The target is a STAS/SEC14 domain-containing protein from an unclassified Hymenobacter.

Target sequence: MYNNWVGYQTYVGIVAGADACLFPLRDNRCAYLLNDNREVVGPWNHAVAWIVTDWAPRAAAQGLTHFANVVSSESMAAQSAEAMFLGIGARLQMRMFGAIEEAQAWLREAQRGVAS

Starting minibinder sequence: SKVDEIEIRITGDRITITLKKRKKSDPDEWYEREYTVYFSGSNDEFIDKVKEAFAEFLKIVEEEEEEEEQ

Predicted starting complex, target first:
């Protein structure tokens, strides 16, 4: 599943977008999420606490295991993504990538590992 | 899976959902639909519209696959 975030992200928009993906992830029994923040403008730290305490536990409980986050290095959005990474801890495997191809490769490798 | 590719593009006032499924008759071809849902009303109303978009896509694909297999 692929999420592409564009522009400044309000708290309301983050909650709506994150919740919108939970149904299709569950319904397709998908354990893998590709999240693209390369076009995000400005920080989104205002939603990090909600993601860590509300969204991530619900996503993990339904079977999400791998969360690949693609960021532009040195962006304020990358700093927000790092705060989310630190807050999530061991609930699910989260990694940050500077290139979408690396994120895709990691998720494909995870899928092959589970199928055995 | 029910859908082969799911893309959600999130902007400040809406999401755009792109749903794709490879055709059984020709895997180089796709059923593809795009749906737009604005951030208006309650969160529950918004999520219901998202669910409706997926349900509509699956119905279209199922109906077309049945016709192609006959």
């Amino acid at each position: 599943m692929y999420n592409n975030w564009v522009g400044y992200q309000t708290y309301v928009g983050i909650v709506a977008g994150a919740d919108a993906c939970l149904f299709p992830l569950r319904d397709n029994r998908c354990a893998y999420l590709l999240n693209d923040n390369r076009e995000v403008v400005g920080p989104w730290n205002h939603a990090v606490a909600w993601i860590v305490t509300d969204w991530a536990p619900r996503a993990a409980a339904q079977g999400l295991t791998h969360f690949a986050n693609v960021v532009s290095s040195e962006s304020m959005a990358a700093q927000s993504a790092e705060a989310m990474f630190l807050g999530i801890g061991a609930r699910l495997q989260m990694r940050m990538f500077g290139a979408i191809e690396e994120a895709q490769a990691w998720l494909r490798e995870a899928q092959r590992g589970v199928a055995s | 899976s029910k859908v082969d590719e799911i893309e959600i593009r999130i902007t400040g006032d809406r999401i755009t959902i792109t749903l794709k499924k490879r055709k059984k008759s020709d895997p180089d071809e796709w059923y593809e639909r795009e749906y737009t849902v604005y951030f208006s009303g309650s969160n529950d109303e918004f999520i219901d519209k998202v669910k409706e978009a997926f349900a509509e896509f699956l119905k279209i694909v199922e109906e077309e696959e049945e016709e192609e297999e006959q």

All structures and effects described here are computed predictions, assessed where the two proteins meet, and none has been measured.

Trial 1 makes the substitution N43->H in the binder's first helix, where the asparagine only grazes target A16 and D19. The change is predicted to help binding, and this design becomes the template. Histidine packs against target V15 and D19 and hydrogen-bonds to D19, probably because its ring offers both a flat surface and a donor for the carboxylate.

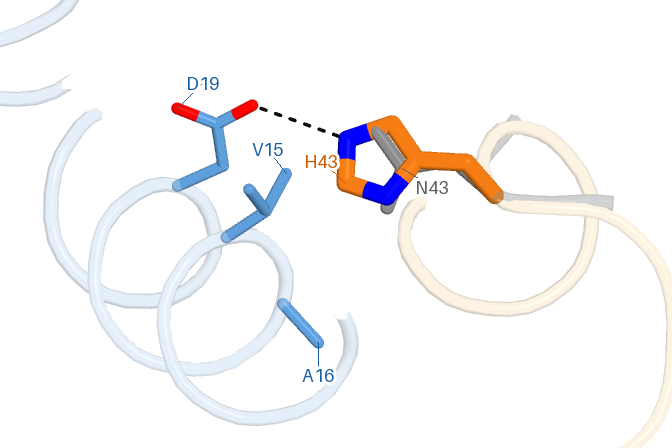
N43->H beside target V15, A16 and D19, with the old side chain in gray, the new one in orange and target residues in blue. Here and below, any dashes link polar atoms that lie close in one sampled model; only those that persist from model to model count as bonds in the text.

Trial 2 tries E7->K in the binder's first strand, where the glutamate lies against target Y2. The predicted effect on binding, judged against the template, is neutral, and E7 stays. Lysine also rests on Y2, and binder R9 gains a salt bridge to target E39. The tyrosine seems to accept a long side chain of either charge.

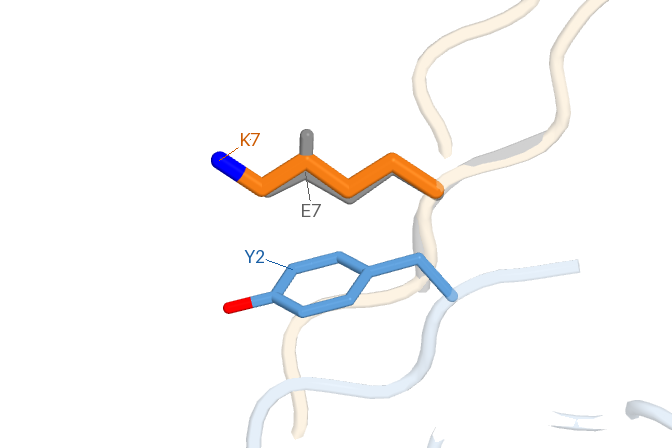
E7->K beside target Y2.

Trial 3 combines T11->V and H43->A. The first-strand threonine skims target V6, while the histidine holds target V15 and D19. The computed result is weaker binding, so neither is kept. Valine packs on V6, but alanine has no lasting contact. Losing the histidine's packing and hydrogen bond is the likelier cause.

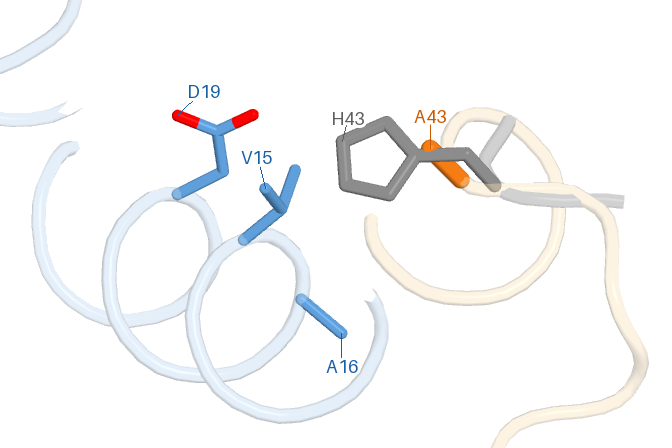
H43->A with target V15, A16 and D19.

Trial 4 tests I6->M. This first-strand isoleucine packs on target M1 and pairs its backbone with target Y2. The change is predicted to be neutral for binding, and the template stands. Methionine keeps those contacts and reaches target P24 and N28, but binder F54 loses its packing on target F23, which may cancel the gain.

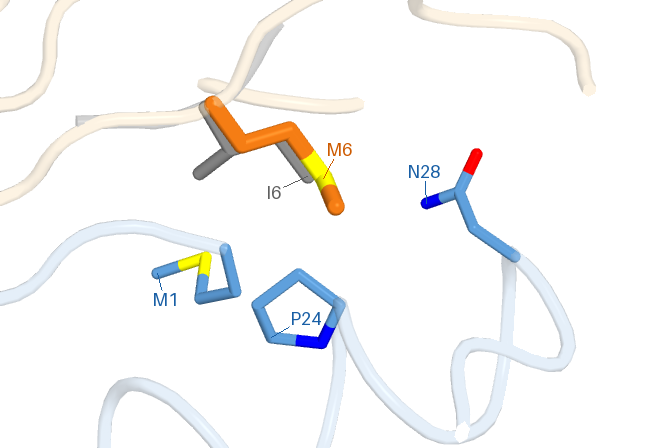
I6->M among target M1, P24 and N28.

Trial 5 pairs K2->L with I6->A. The lysine, in the binder's opening loop, packs and forms a salt bridge with target D27, and I6 covers target M1. The expected effect on binding is a reduction, and both are dropped. The backbone hydrogen bonds to target N28 and Y2 survive, but the side-chain contacts with D27 and M1 vanish. Either loss could be responsible.

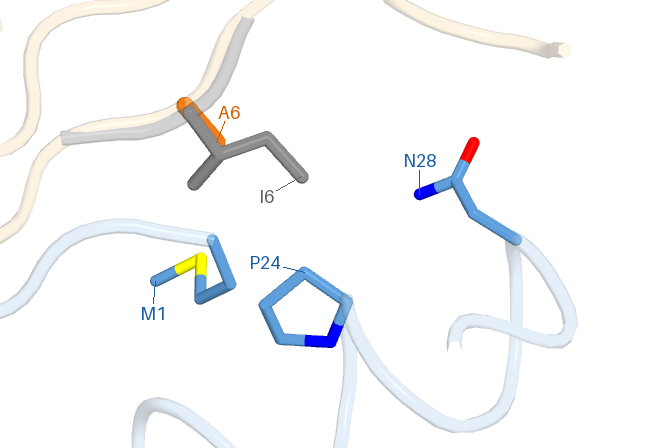
I6->A with target M1, P24 and N28.

Trial 6 makes V50->L and K51->E in the first helix, where the old residues rest on target A20 and F23, respectively. The model gives weaker binding, and the template is unchanged. Both new residues keep those partners, but binder K2 loses its contacts with target D27 and N28. That distant loss may matter, as may a larger side chain against A20.

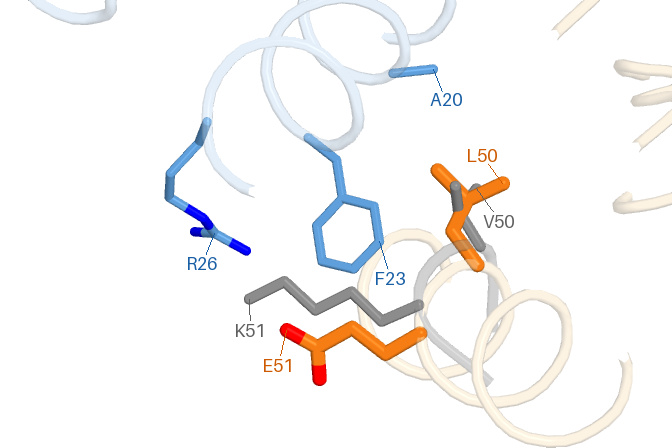
V50->L and K51->E near target A20, F23 and R26.

Trial 7 tries H43->W, replacing the histidine that packs on target V15 and hydrogen-bonds to target D19. The change is predicted to hurt binding, so H43 stays. Tryptophan lies on target A16 and D19 without the hydrogen bond or the V15 contact, and binder I47 comes away from D19. Ring size and donor placement appear to count for more than bulk.

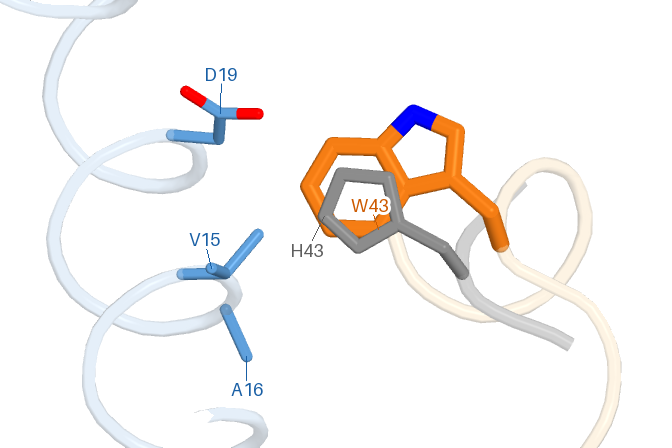
H43->W beside target V15, A16 and D19.

Trial 8 tests I47->Q, at a first-helix position that packs on target D19. The computed effect on binding is neutral, and I47 remains. Glutamine still touches D19 and hydrogen-bonds to the backbone of target A16 and A20, while binder F46 loses its packing on A20. The polar gain may simply balance the nonpolar loss.

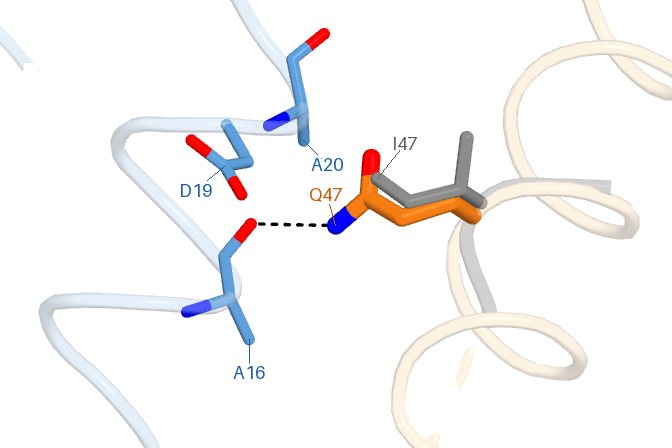
I47->Q with target A16, D19 and A20.

Trial 9 combines I6->V and I10->F in the first strand. I6 covers target M1, and I10 packs on target W5 while pairing its backbone with target N4 and V6. The prediction is weaker binding, and neither is adopted. Valine keeps the M1 contact and phenylalanine adds target N3, G17 and C21, but binder I8 loses C21 and binder K2 loses target D27. The ring may be crowding its neighbors.

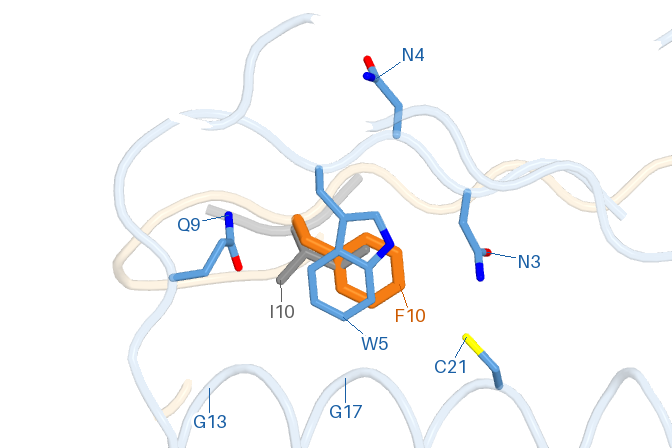
I10->F among target N3, W5, G17 and C21.

Trial 10 makes I10->T and G12->N. The isoleucine sits on target W5, and the glycine, in the loop after the strand, brushes target V6 and Y8. Together they are predicted to help binding, and both enter the template. Threonine preserves the strand pairing and W5 packing and adds a backbone hydrogen bond to target Q9, while binder E7 gains one to target N4. Asparagine makes only glancing contacts. A small polar residue may suit position 10, though the two effects cannot be separated.

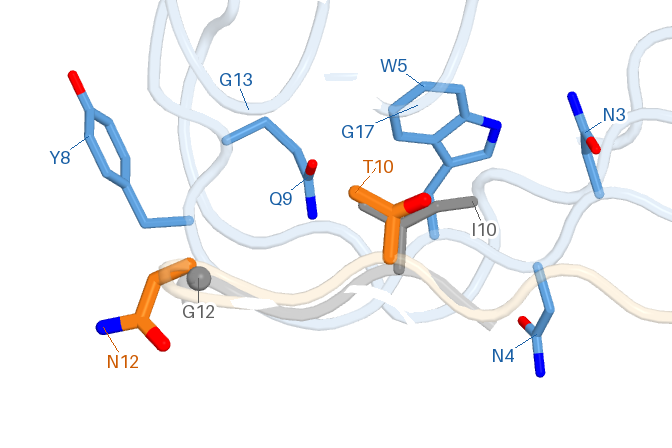
I10->T and G12->N near target N4, W5, Y8 and Q9.

Trial 11 tries I6->L and I8->V in the first strand. Both isoleucines touch target M1, and I8 also reaches target A20 and C21. The modelled effect on binding is a reduction, so both are discarded. Leucine adds a contact with target P24, but valine no longer reaches A20 or C21. The shorter side chain probably leaves a gap against the target's helix.

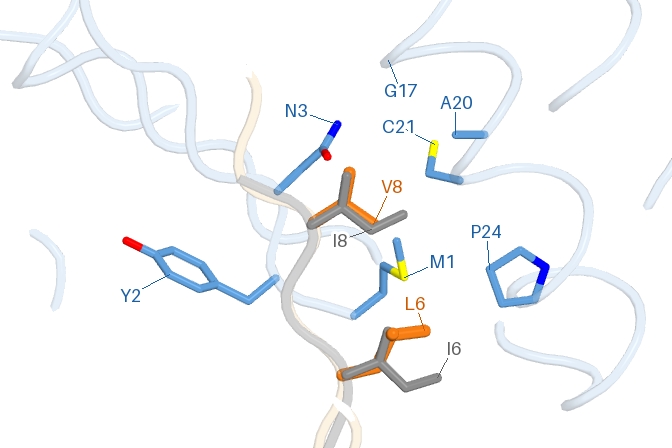
I6->L and I8->V with target M1, A20, C21 and P24.

Trial 12 pairs S1->E with T10->V. The binder's N-terminal serine hydrogen-bonds to target N28, and its threonine contacts target N4, W5, V6 and Q9. Computed binding is weaker, and the template stands. Glutamate hardly meets N28, valine loses the bond to Q9, and binder E7 loses its bond to N4. Valine has threonine's shape without the hydroxyl, which hints that polarity matters here, but the serine's loss could also explain the result.

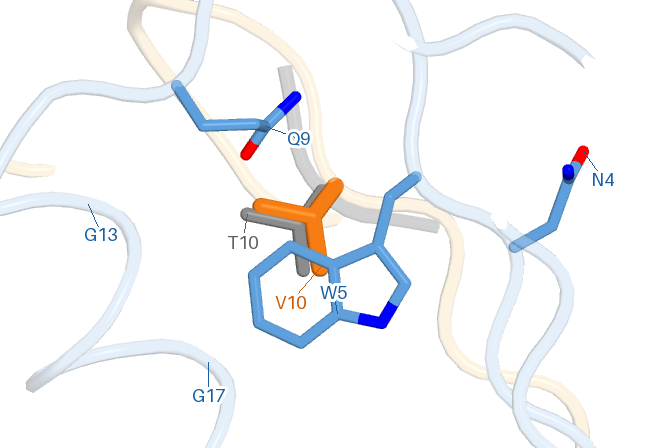
T10->V near target N4, W5 and Q9.

Trial 13 makes S1->N alone, replacing the serine bonded to target N28. The change is predicted to hurt binding, and S1 stays. Asparagine, like glutamate, only grazes N28, suggesting that the short hydroxyl is better placed for this bond. Position 1 could therefore account for some or all of the drop in trial 12.

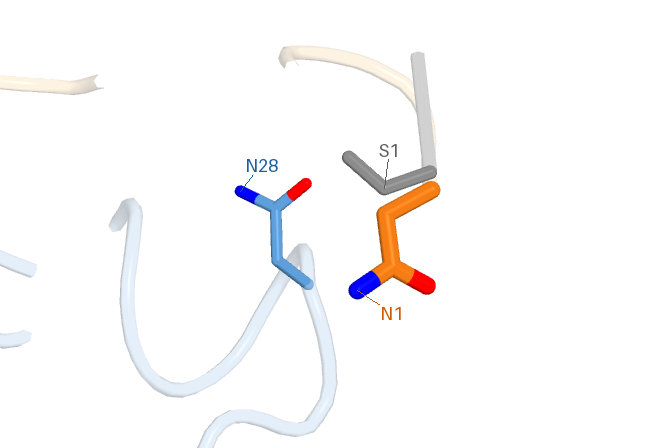
S1->N beside target N28.

Trial 14 combines T11->S and V50->M. The threonine lightly touches target V6 and Q9, and the valine packs on target A20. The predicted effect on binding is a large reduction, and neither is kept. Serine makes no steady contact, while methionine still sits on A20. These small differences do not explain so large a drop, although leucine at 50 also appears in a design predicted to be weaker.

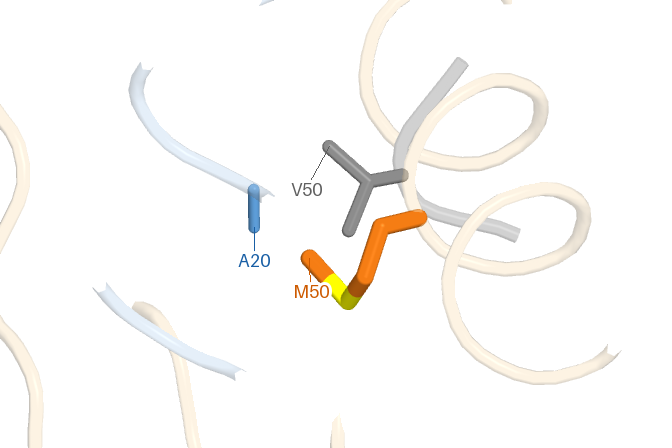
V50->M against target A20.

Trial 15 tests I15->W and F39->Y. The isoleucine, in the binder's second strand, just reaches target G17 and A20, and the loop phenylalanine packs on target G13 and A16. The model gives much weaker binding, and both are dropped. Tyrosine keeps the same partners. Tryptophan packs on A20, while binder I8 loses that contact and binder E7 loses its bond to target N4. The bulky indole may disturb the first strand's fit.

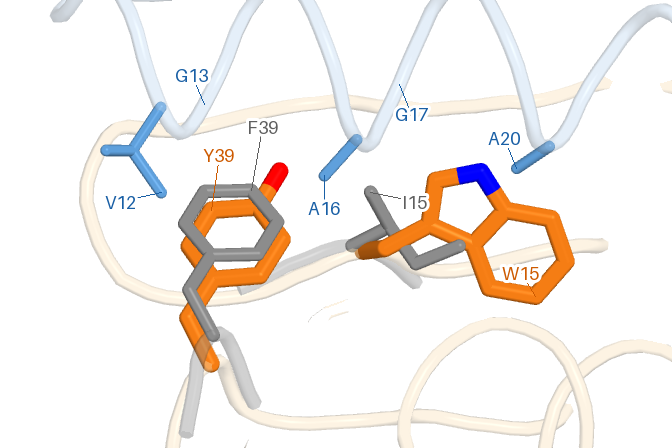
I15->W and F39->Y along target G13, A16, G17 and A20.

Trial 16 makes I8->Y and F39->N. The isoleucine packs on target M1, A20 and C21, and the phenylalanine on target G13 and A16. The change is predicted to help binding, and both join the template. Tyrosine keeps the old contacts, adds target N3 and hydrogen-bonds to the backbone of A20, whereas asparagine barely meets the target. Binder T10 gains a hydrogen bond to N3, and binder N12 gains one to the backbone of target T10. The tyrosine plausibly fills and anchors the space between the target's strand and helix, though it is not tested alone.

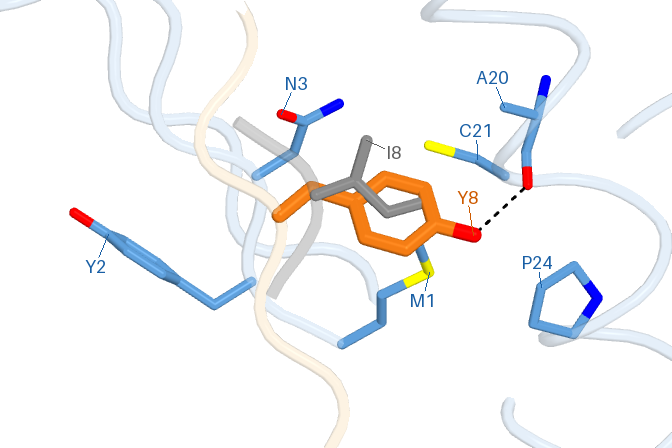
I8->Y among target M1, N3, A20 and C21.

Trial 17 tries K2->A and F54->L. In this template the lysine's backbone hydrogen-bonds to target N28, and the first-helix phenylalanine packs on target F23 and P24. The expected effect on binding is a reduction, so neither is adopted. Alanine loses the N28 bond, while leucine keeps both partners. The lost bond or the missing aromatic surface could each contribute.

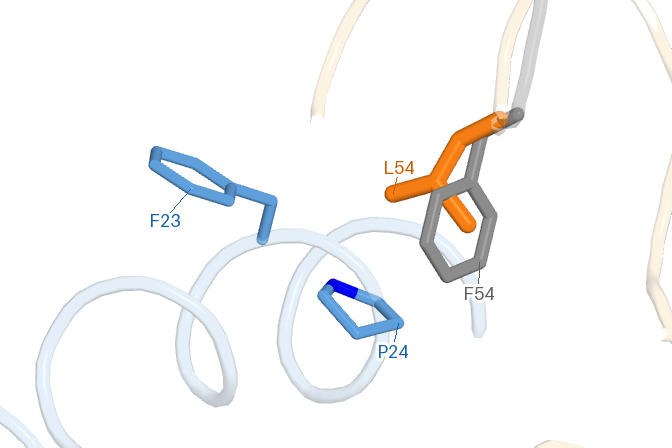
F54->L against target F23 and P24.

The best design is the one from trial 16, carrying I8->Y, I10->T, G12->N, F39->N and N43->H. Its interface is modelled with confidence, and its predicted binding is far better than that of the starting design.

Final sequence: SKVDEIEYRTTNDRITITLKKRKKSDPDEWYEREYTVYNSGSHDEFIDKVKEAFAEFLKIVEEEEEEEEQ

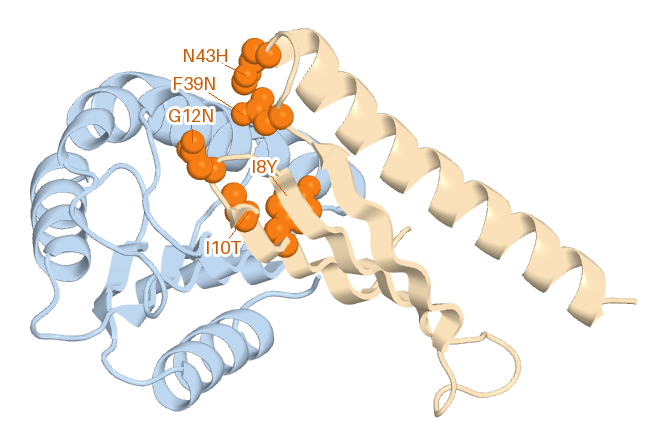
The final complex, with the target in pale blue, the binder in pale orange and the side chains that differ from the start as orange spheres.

For this target, the predictions favor a binder strand whose positions 6, 8 and 10 pair with the backbone of target Y2, N4 and V6. Along it, they favor isoleucine or methionine at 6 to cover target M1, tyrosine at 8 to reach target A20 and C21, and threonine at 10 beside target N3 and W5. Asparagine at 12 bonds to target T10, and serine at 1 is preferred near target N28. The support for the residues at 8, 10 and 12 comes from paired substitutions.

On the binder's helix, the predictions favor histidine at 43 for target V15 and D19, with V50 and F54 retained against target A20, F23 and P24. Position 7 tolerates either charge and position 47 accepts glutamine. Tryptophan at 43 and asparagine at 1 are each disfavored alone. Paired trials also argue, less firmly, against smaller side chains at 6, 8 and 43, bulky rings at 10 and 15, and longer side chains at 50.